How does a nanobody hold on to a surface that mixes oily side chains with charged and polar ones? This site, on a bacterial URI domain-containing putative endonuclease, spans helices, strands and loops, and covering it means finding partners for polar groups that lose their water. Every structure and outcome below is computed rather than measured, with variants ranked by their predicted interfaces.

The target: MPENSFPWFVYILRCKDNSLYTGITTNPDQRLLEHNHSTKGAKYTRGRRPVYLVYIEQQDSRSLASSREYAIKRLNRTDKEALIRDFEFSKI

The starting nanobody: QVQLQESGGGLVQPGGSLRLSCAASGFTFSDDSMSWVRQAPGEGREWVSYILRIDDLTYYADSVKGRFTIARDNVKNTLYLLMDSLKSDDTAVYYCARHRTSLESDSDSPESVVWGQGTQVTVSS

Modelled complex:
Amino acid sequence: MPENSFPWFVYILRCKDNSLYTGITTNPDQRLLEHNHSTKGAKYTRGRRPVYLVYIEQQDSRSLASSREYAIKRLNRTDKEALIRDFEFSKI
Amino acid sequence: QVQLQESGGGLVQPGGSLRLSCAASGFTFSDDSMSWVRQAPGEGREWVSYILRIDDLTYYADSVKGRFTIARDNVKNTLYLLMDSLKSDDTAVYYCARHRTSLESDSDSPESVVWGQGTQVTVSS
């Protein structure tokens, strides 16, 4: 049960070819390492390295994170870029 | 051999403040995400706060937002939880946790999380 005590994160990576990848994880730092350097990364990102984190948000459960991931994946590019821009401004 | 040692717990009145510390050894402190998790008597573990390696971004459970602050001091290899406006519902054992980052780890593996021994916080009128 210890693993279920942590939040889930929904994230967007920007790939070398400027494409965007959306995923979920309980450990964003480890997942980014996997995407860039491991066979455990996604096939999509392995062919488009390096990738970097451009958006992240917390969710209270895997189910909520999966639903949000699906919603983000269905956004058009303009709306995805708006999420990324707003996230960048929130860090300042 | 990674060791995490919590301290700073104790008995405090409602509305009071405490600062918890988690001393880390055996790894480069700035390389890993860290978190605080608490467990009330007879309850499951509840995450409290999370700090990422990436940009030291911080996240909080809704139950503690605005009252608790996570911070780290990479010079002292110490993670902090600053707790203000404490309530009886905050009574728990507080654990720090390290989220390992390495090419040999799996993000889905429970072995990737290293736990401290815990420190008791009691909020009692």
């Amino acid at each position: 049960m210890p693993e279920n005590s942590f939040p889930w994160f929904v994230y967007i990576l920007r790939c070398k070819d400027n494409s965007l990848y959306t995923g979920i994880t309980t450990n964003p730092d480890q997942r980014l390492l996997e995407h860039n350097h491991s066979t455990k990364g996604a096939k999509y990102t392995r062919g488009r390295r390096p990738v970097y984190l451009v958006y992240i948000e917390q969710q209270d459960s895997r189910s909520l994170a999966s639903s949000r991931e699906y919603a983000i994946k269905r956004l058009n590019r303009t709306d995805k870029e708006a999420l990324i821009r707003d996230f960048e401004f929130s860090k300042i | 051999q990674v060791q995490l040692q919590e301290s700073g717990g104790g008995l405090v009145q409602p509305g009071g403040s405490l600062r918890l510390s988690c001393a880390a050894s055996g790894f480069t402190f700035s390389d890993d995400s860290m978190s605080w998790v608490r467990q009330a008597p007879g309850e499951g573990r509840e995450w409290v706060s999370y700090i990422l390696r990436i940009d030291d971004l911080t996240y909080y459970a809704d139950s503690v937002k605005g009252r608790f602050t996570i911070a780290r001091d990479n010079v002292k290899n110490t993670l902090y939880l600053l707790m203000d406006s404490l309530k009886s519902d905050d009574t728990a054992v507080y654990y720090c946790a390290r989220h390992r980052t390495s090419l040999e780890s799996d993000s889905d593996s429970p072995e990737s999380v290293v736990w401290g021994q815990g420190t008791q916080v009691t909020v009692s009128s």

Numbering is sequential along each chain, not an antibody scheme. Substitutions are always in the binder, and each trial builds on the best design so far, the baseline.

## Trial 1: S112N

S112, in CDR3, has no steady target contact. Is binding gained or reduced with S112N? Neither; predicted binding is about unchanged. Asparagine finds no steady partner either, and serine stays.

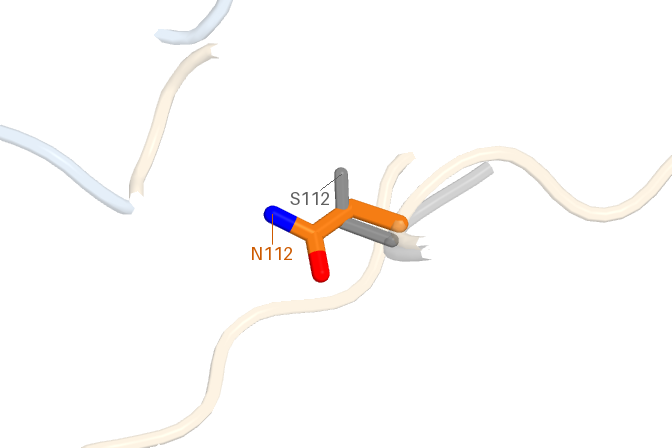
S112N, with the old side chain gray and the new one orange; target residues, blue in other close-ups, are too distant to draw. The close-ups each come from a single predicted structure, whose polar contacts are dashed; the description keeps to bonds found in a majority of the models.

## Trial 2: S33W, Y50S, L57W, S105Q

S33 hydrogen-bonds to target D29, Y50 lies against target P7 and F9, L57 meets target K91, and S105's backbone bonds to target Q30. Would this variant bind better or worse than the baseline? Far worse, by prediction. It has no reliable placement on the target, so contacts cannot single out a cause.

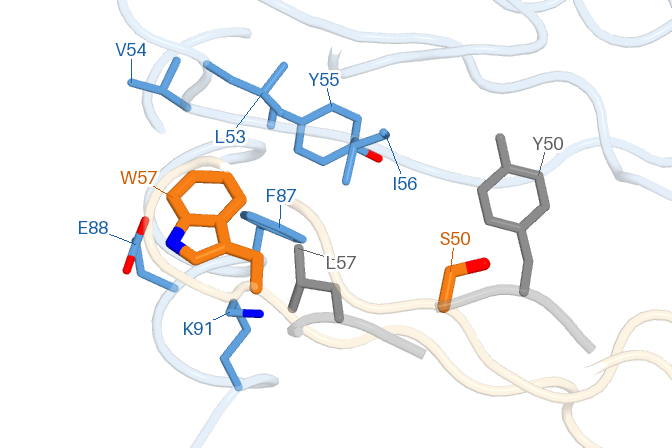
L57W and Y50S, with target I56, F87 and K91.

## Trial 3: Y50D, I54M, L57M, D106M

Alongside Y50 and L57 in CDR2, I54 touches target D29, L32 and L53, while CDR3's D106 sits near the like-charged target E34. Do these substitutions hurt binding? Yes, predicted binding falls sharply, and the complex becomes uncertain. Putting a charge beside target P7 and F9 may contribute, but Y50D is not tested alone.

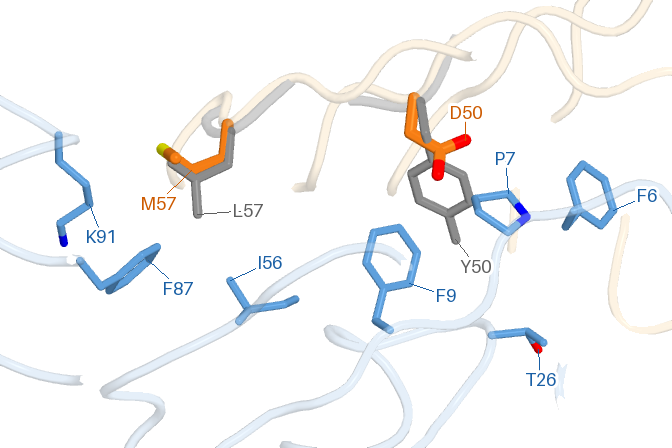
Y50D and L57M laid onto the baseline's pose, with target P7, F9 and K91.

## Trial 4: L52R

L52, in CDR2, rests on target P28. Would L52R count as affinity-maturing? No, it severely erodes predicted affinity. No dependable binding arrangement emerges, perhaps because a long, charged side chain fits poorly against proline's nonpolar ring.

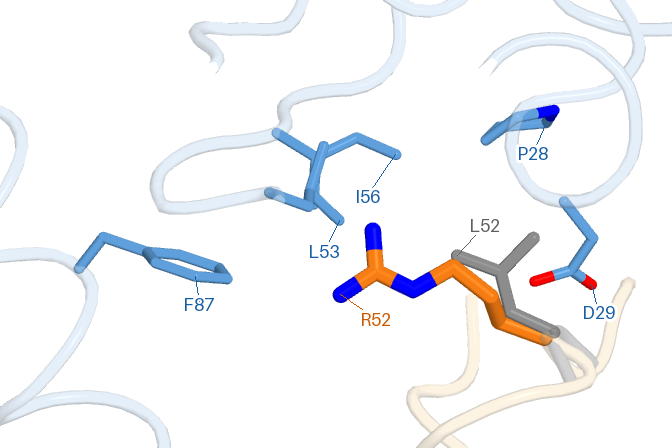
L52R laid onto the baseline's pose, with target P28, D29 and I56.

## Trial 5: S33V

S33, in CDR1, offers its hydroxyl to target D29. Would S33V be preferred for engaging the target? No, the baseline is predicted to bind far better. The variant's placement is uncertain, but valine's branched side chain may crowd the aspartate while offering it no hydrogen bond.

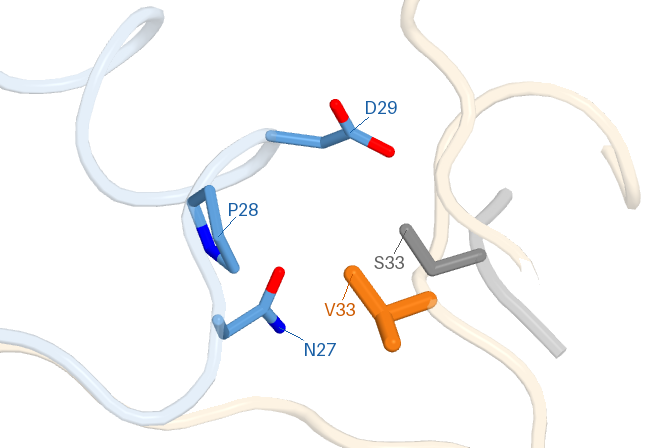
S33V, with target N27, P28 and D29.

## Trial 6: Y50G, L52I, D55E, Y59V

In CDR2, Y50 and L52 cover target P7, F9 and P28, D55 pairs with target K91, and Y59 touches target F9 and Q58. Should you prioritize this variant? No, expected binding drops steeply, with no settled pose. Removing two aromatic rings is a plausible cause, though unproven.

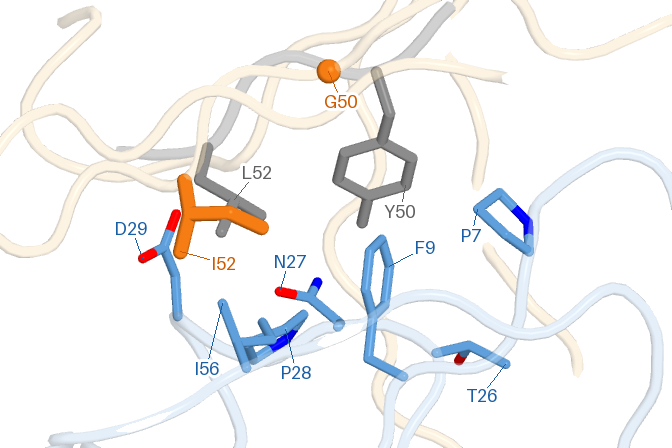
L52I and Y50G, with target P7, F9 and P28.

## Trial 7: T101V

T101, in CDR3, lies against target D29 and Q30. Is binding gained or reduced with T101V? Gained, in the prediction, and it joins the baseline. Valine keeps both contacts and adds target L33. Trading a hydroxyl for a methyl preserves the shape and probably suits that leucine better.

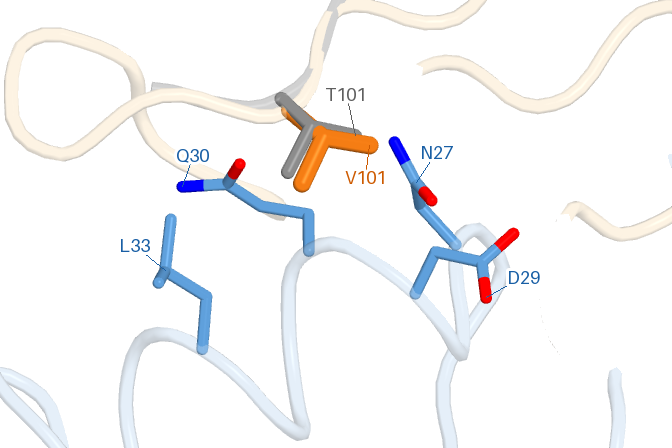
T101V, with target D29, Q30 and L33.

## Trial 8: Y59T

Y59 leans on F9 and Q58 in the target's strands. Would Y59T bind better or worse than the baseline? It is predicted to bind far worse. Threonine hydrogen-bonds to target Q58 but loses F9, suggesting that one polar bond cannot replace the ring's broad packing.

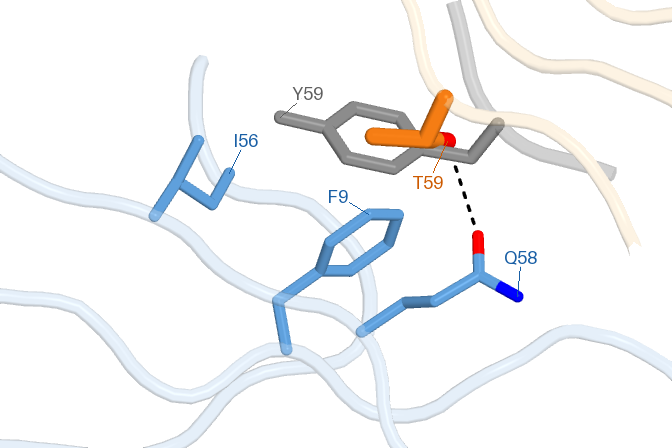
Y59T, with target F9, I56 and Q58.

## Trial 9: L52M

L52's only steady partner is target P28. Does L52M hurt binding? No, it improves predicted binding and is carried forward. Methionine touches target P28, D29 and I56, probably because it offers flexible reach without arginine's charge.

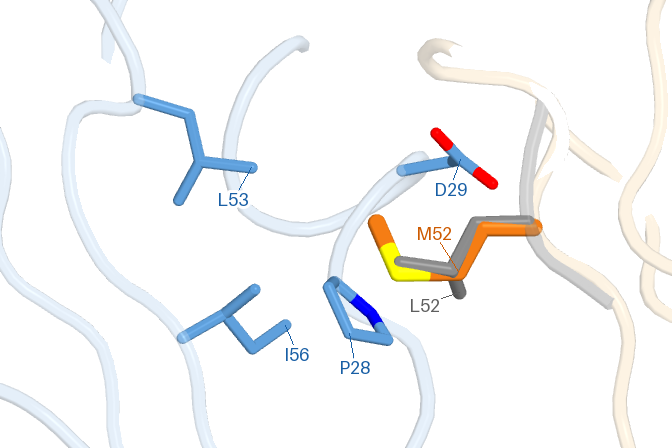
L52M, with target P28, D29 and I56.

## Trial 10: I54L

I54 now contacts target D29 and L53, with its backbone also hydrogen-bonded to that aspartate. Would I54L mature affinity? No, computed affinity falls. Leucine keeps the backbone bond and target L53 but stops packing against D29, so where the side chain branches seems to matter.

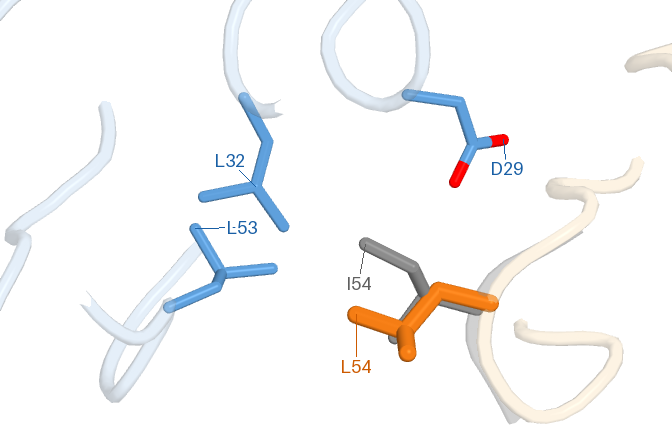
I54L, with target D29, L32 and L53.

## Trial 11: I54Y

The baseline still has I54 against target D29 and L53. Would I54Y be preferable? No, the baseline is modelled to bind better. Like leucine, tyrosine retains the backbone bond and target L53 but gives up packing against D29. Extra bulk apparently cannot replace isoleucine's fit.

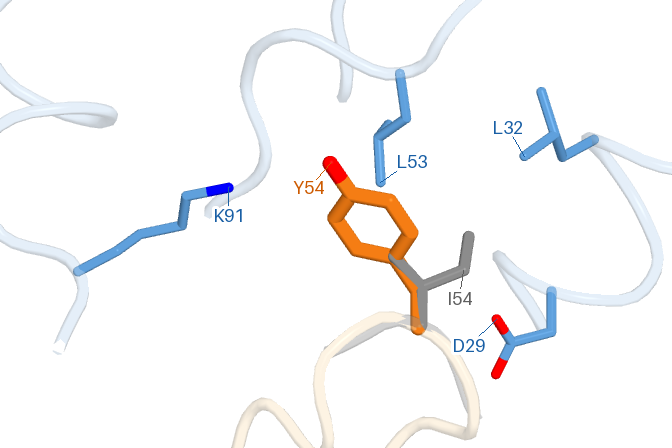
I54Y, with target D29, L32, L53 and K91.

## Trial 12: F29I, S33G, M52L, S105G

CDR1's F29 has no steady target contact, S33 bonds to target D29, M52 touches target P28, D29 and I56, and S105's backbone bonds to target Q30. Should you prioritize this combination? Yes, predicted binding rises, and all four enter the baseline.

I29 makes no steady contact, G33 only grazes target D29, L52 loses target I56, and G105 keeps the backbone bond. Elsewhere, I54, D106 and S107 gain target L32, K40 and R31, respectively, while V101 loses target Q30. The glycines may let the loops settle differently, but no single substitution can take credit.

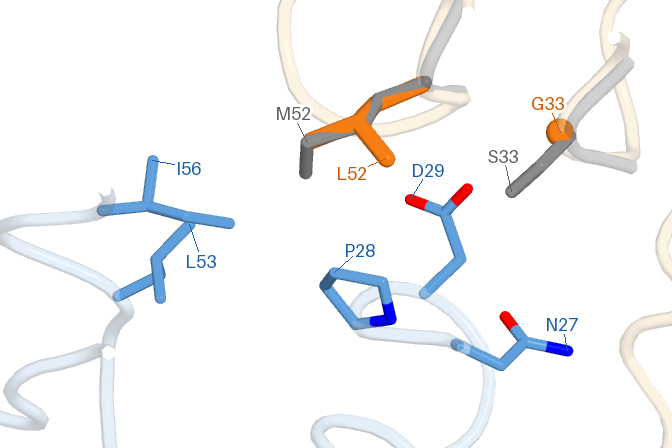
M52L and S33G, with target P28, D29 and I56.

## Trial 13: D55E

D55 forms a salt bridge with target K91. Is binding gained or reduced with D55E? Neither; the prediction hardly moves, and aspartate stays. Glutamate keeps the bridge and adds packing against the lysine, suggesting that either acid serves.

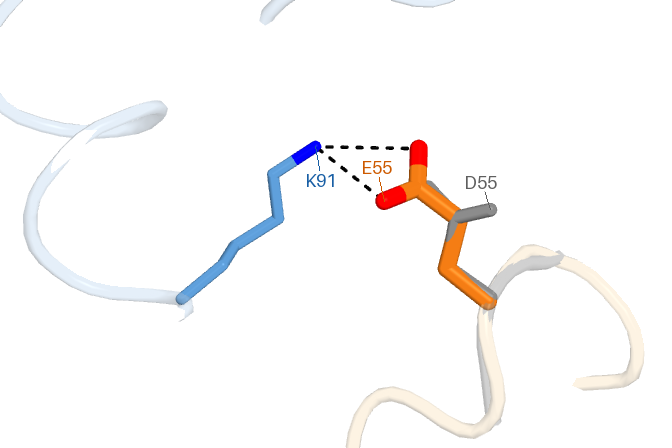
D55E, with target K91.

## Trial 14: Y50F, Y59N, S102W, S107M

Both tyrosines touch target F9. In CDR3, S102's backbone bonds to target Q30, while S107 touches target Q30 and R31 and hydrogen-bonds to E34. Would this variant bind better or worse? Far worse, by prediction.

F50 keeps target F9 but loses P7, N59 merely brushes target Q58, and M107 has no steady partner. W102 adds packing against target Q30, but the combined losses probably outweigh it.

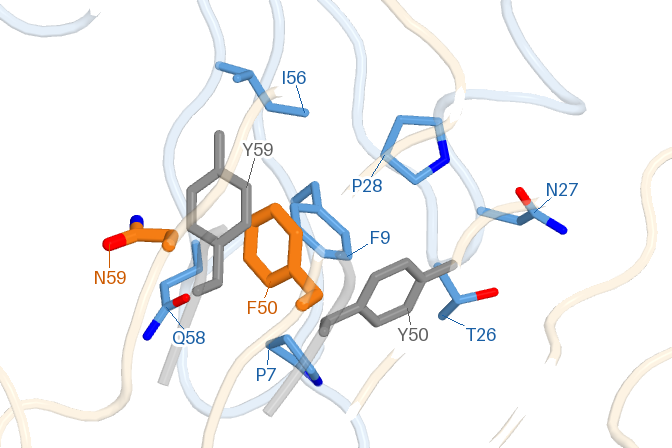
Y50F and Y59N, with target P7, F9 and Q58.

## Trial 15: L52I

L52 now touches target P28 and D29. Does L52I hurt binding? No, predicted binding is essentially unchanged, and leucine stays. Isoleucine keeps only target P28, but gains elsewhere, including a bond from Y50 to the backbone of target T26, may compensate.

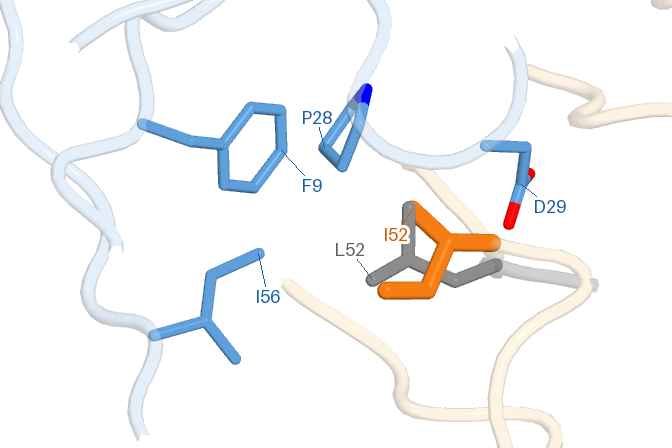
L52I, with target P28, D29 and I56.

## Trial 16: V101Y

V101 sits against target D29 and L33. Would V101Y be affinity-maturing? No, predicted affinity stays flat, and valine remains. Tyrosine keeps both contacts and adds target Q30. Reaching target L33, which both manage and threonine does not, may be what counts.

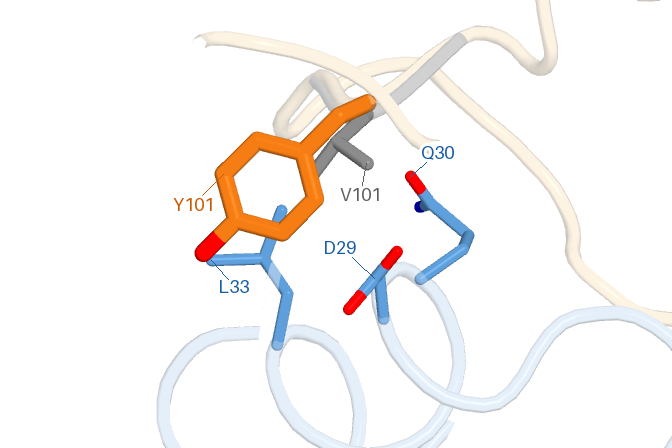
V101Y, with target D29, Q30 and L33.

## Trial 17: D32H, L52Y, R53N, A97F

D32 skims target D29, which L52 and R53 both press against, and A97 lightly touches target F6. Would this variant be preferred over the baseline? No, it is expected to bind far worse. Larger rings could crowd the interface, but the modelled complex is too uncertain to say.

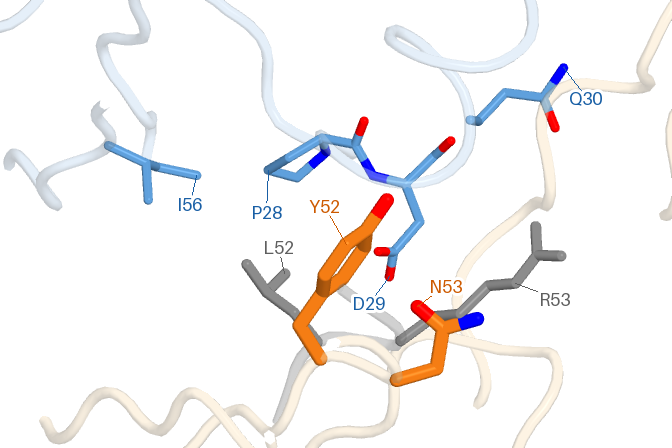
L52Y and R53N laid onto the baseline's pose, with target P28, D29 and Q30.

## Trial 18: G33S, R100I, L103P, S112N

G33 grazes target D29, R100's backbone bonds to target N27, L103 covers target L33 and H37, and S112 brushes target N27. Should you prioritize this set? There is no particular reason to; predicted binding is similar, and the baseline stands.

S33 restores the bond to target D29, while I100, P103 and N112 make only glancing contacts. Gains and losses may cancel.

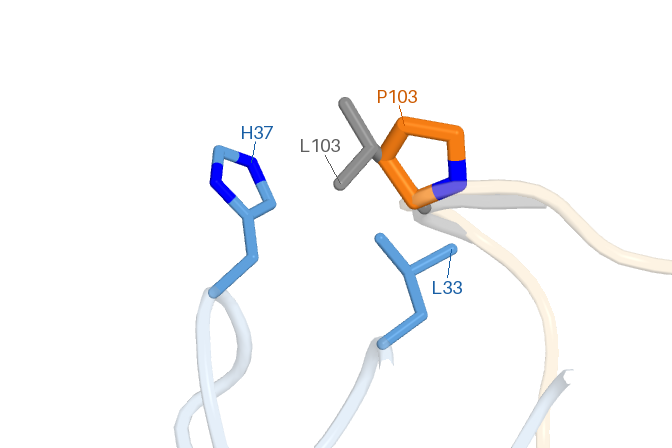
L103P, with target L33 and H37.

## The design and its target

The best design comes from trial 12 and is predicted to bind far better than the start. It carries F29I, S33G, T101V and S105G, with position 52 back to leucine.

Its sequence: QVQLQESGGGLVQPGGSLRLSCAASGFTISDDGMSWVRQAPGEGREWVSYILRIDDLTYYADSVKGRFTIARDNVKNTLYLLMDSLKSDDTAVYYCARHRVSLEGDSDSPESVVWGQGTQVTVSS

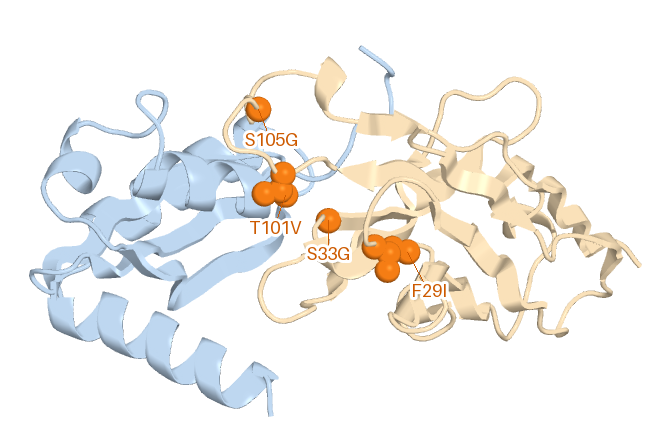
The final complex, with the target pale blue, the binder pale orange and side chains that differ from the start as orange spheres.

The predictions favor a closely fitted CDR2: tyrosine at 59 against target F9, isoleucine at 54 against target D29, L32 and L53, and leucine, isoleucine or methionine at 52 over target P28. Either acid at 55 can pair with target K91. Y50 looks worth keeping, although it changes only in combinations.

In CDR3, they favor valine or tyrosine at 101 to reach target L33, amid hydrogen bonds to target Q30 and E34. Framework residues V37, W47 and W115 cover target F6, but their importance is untested.

The predictions argue for serine or glycine at binder position 33, and against valine there, arginine at 52, leucine or tyrosine at 54, and trading the ring at 59 for a small polar side chain.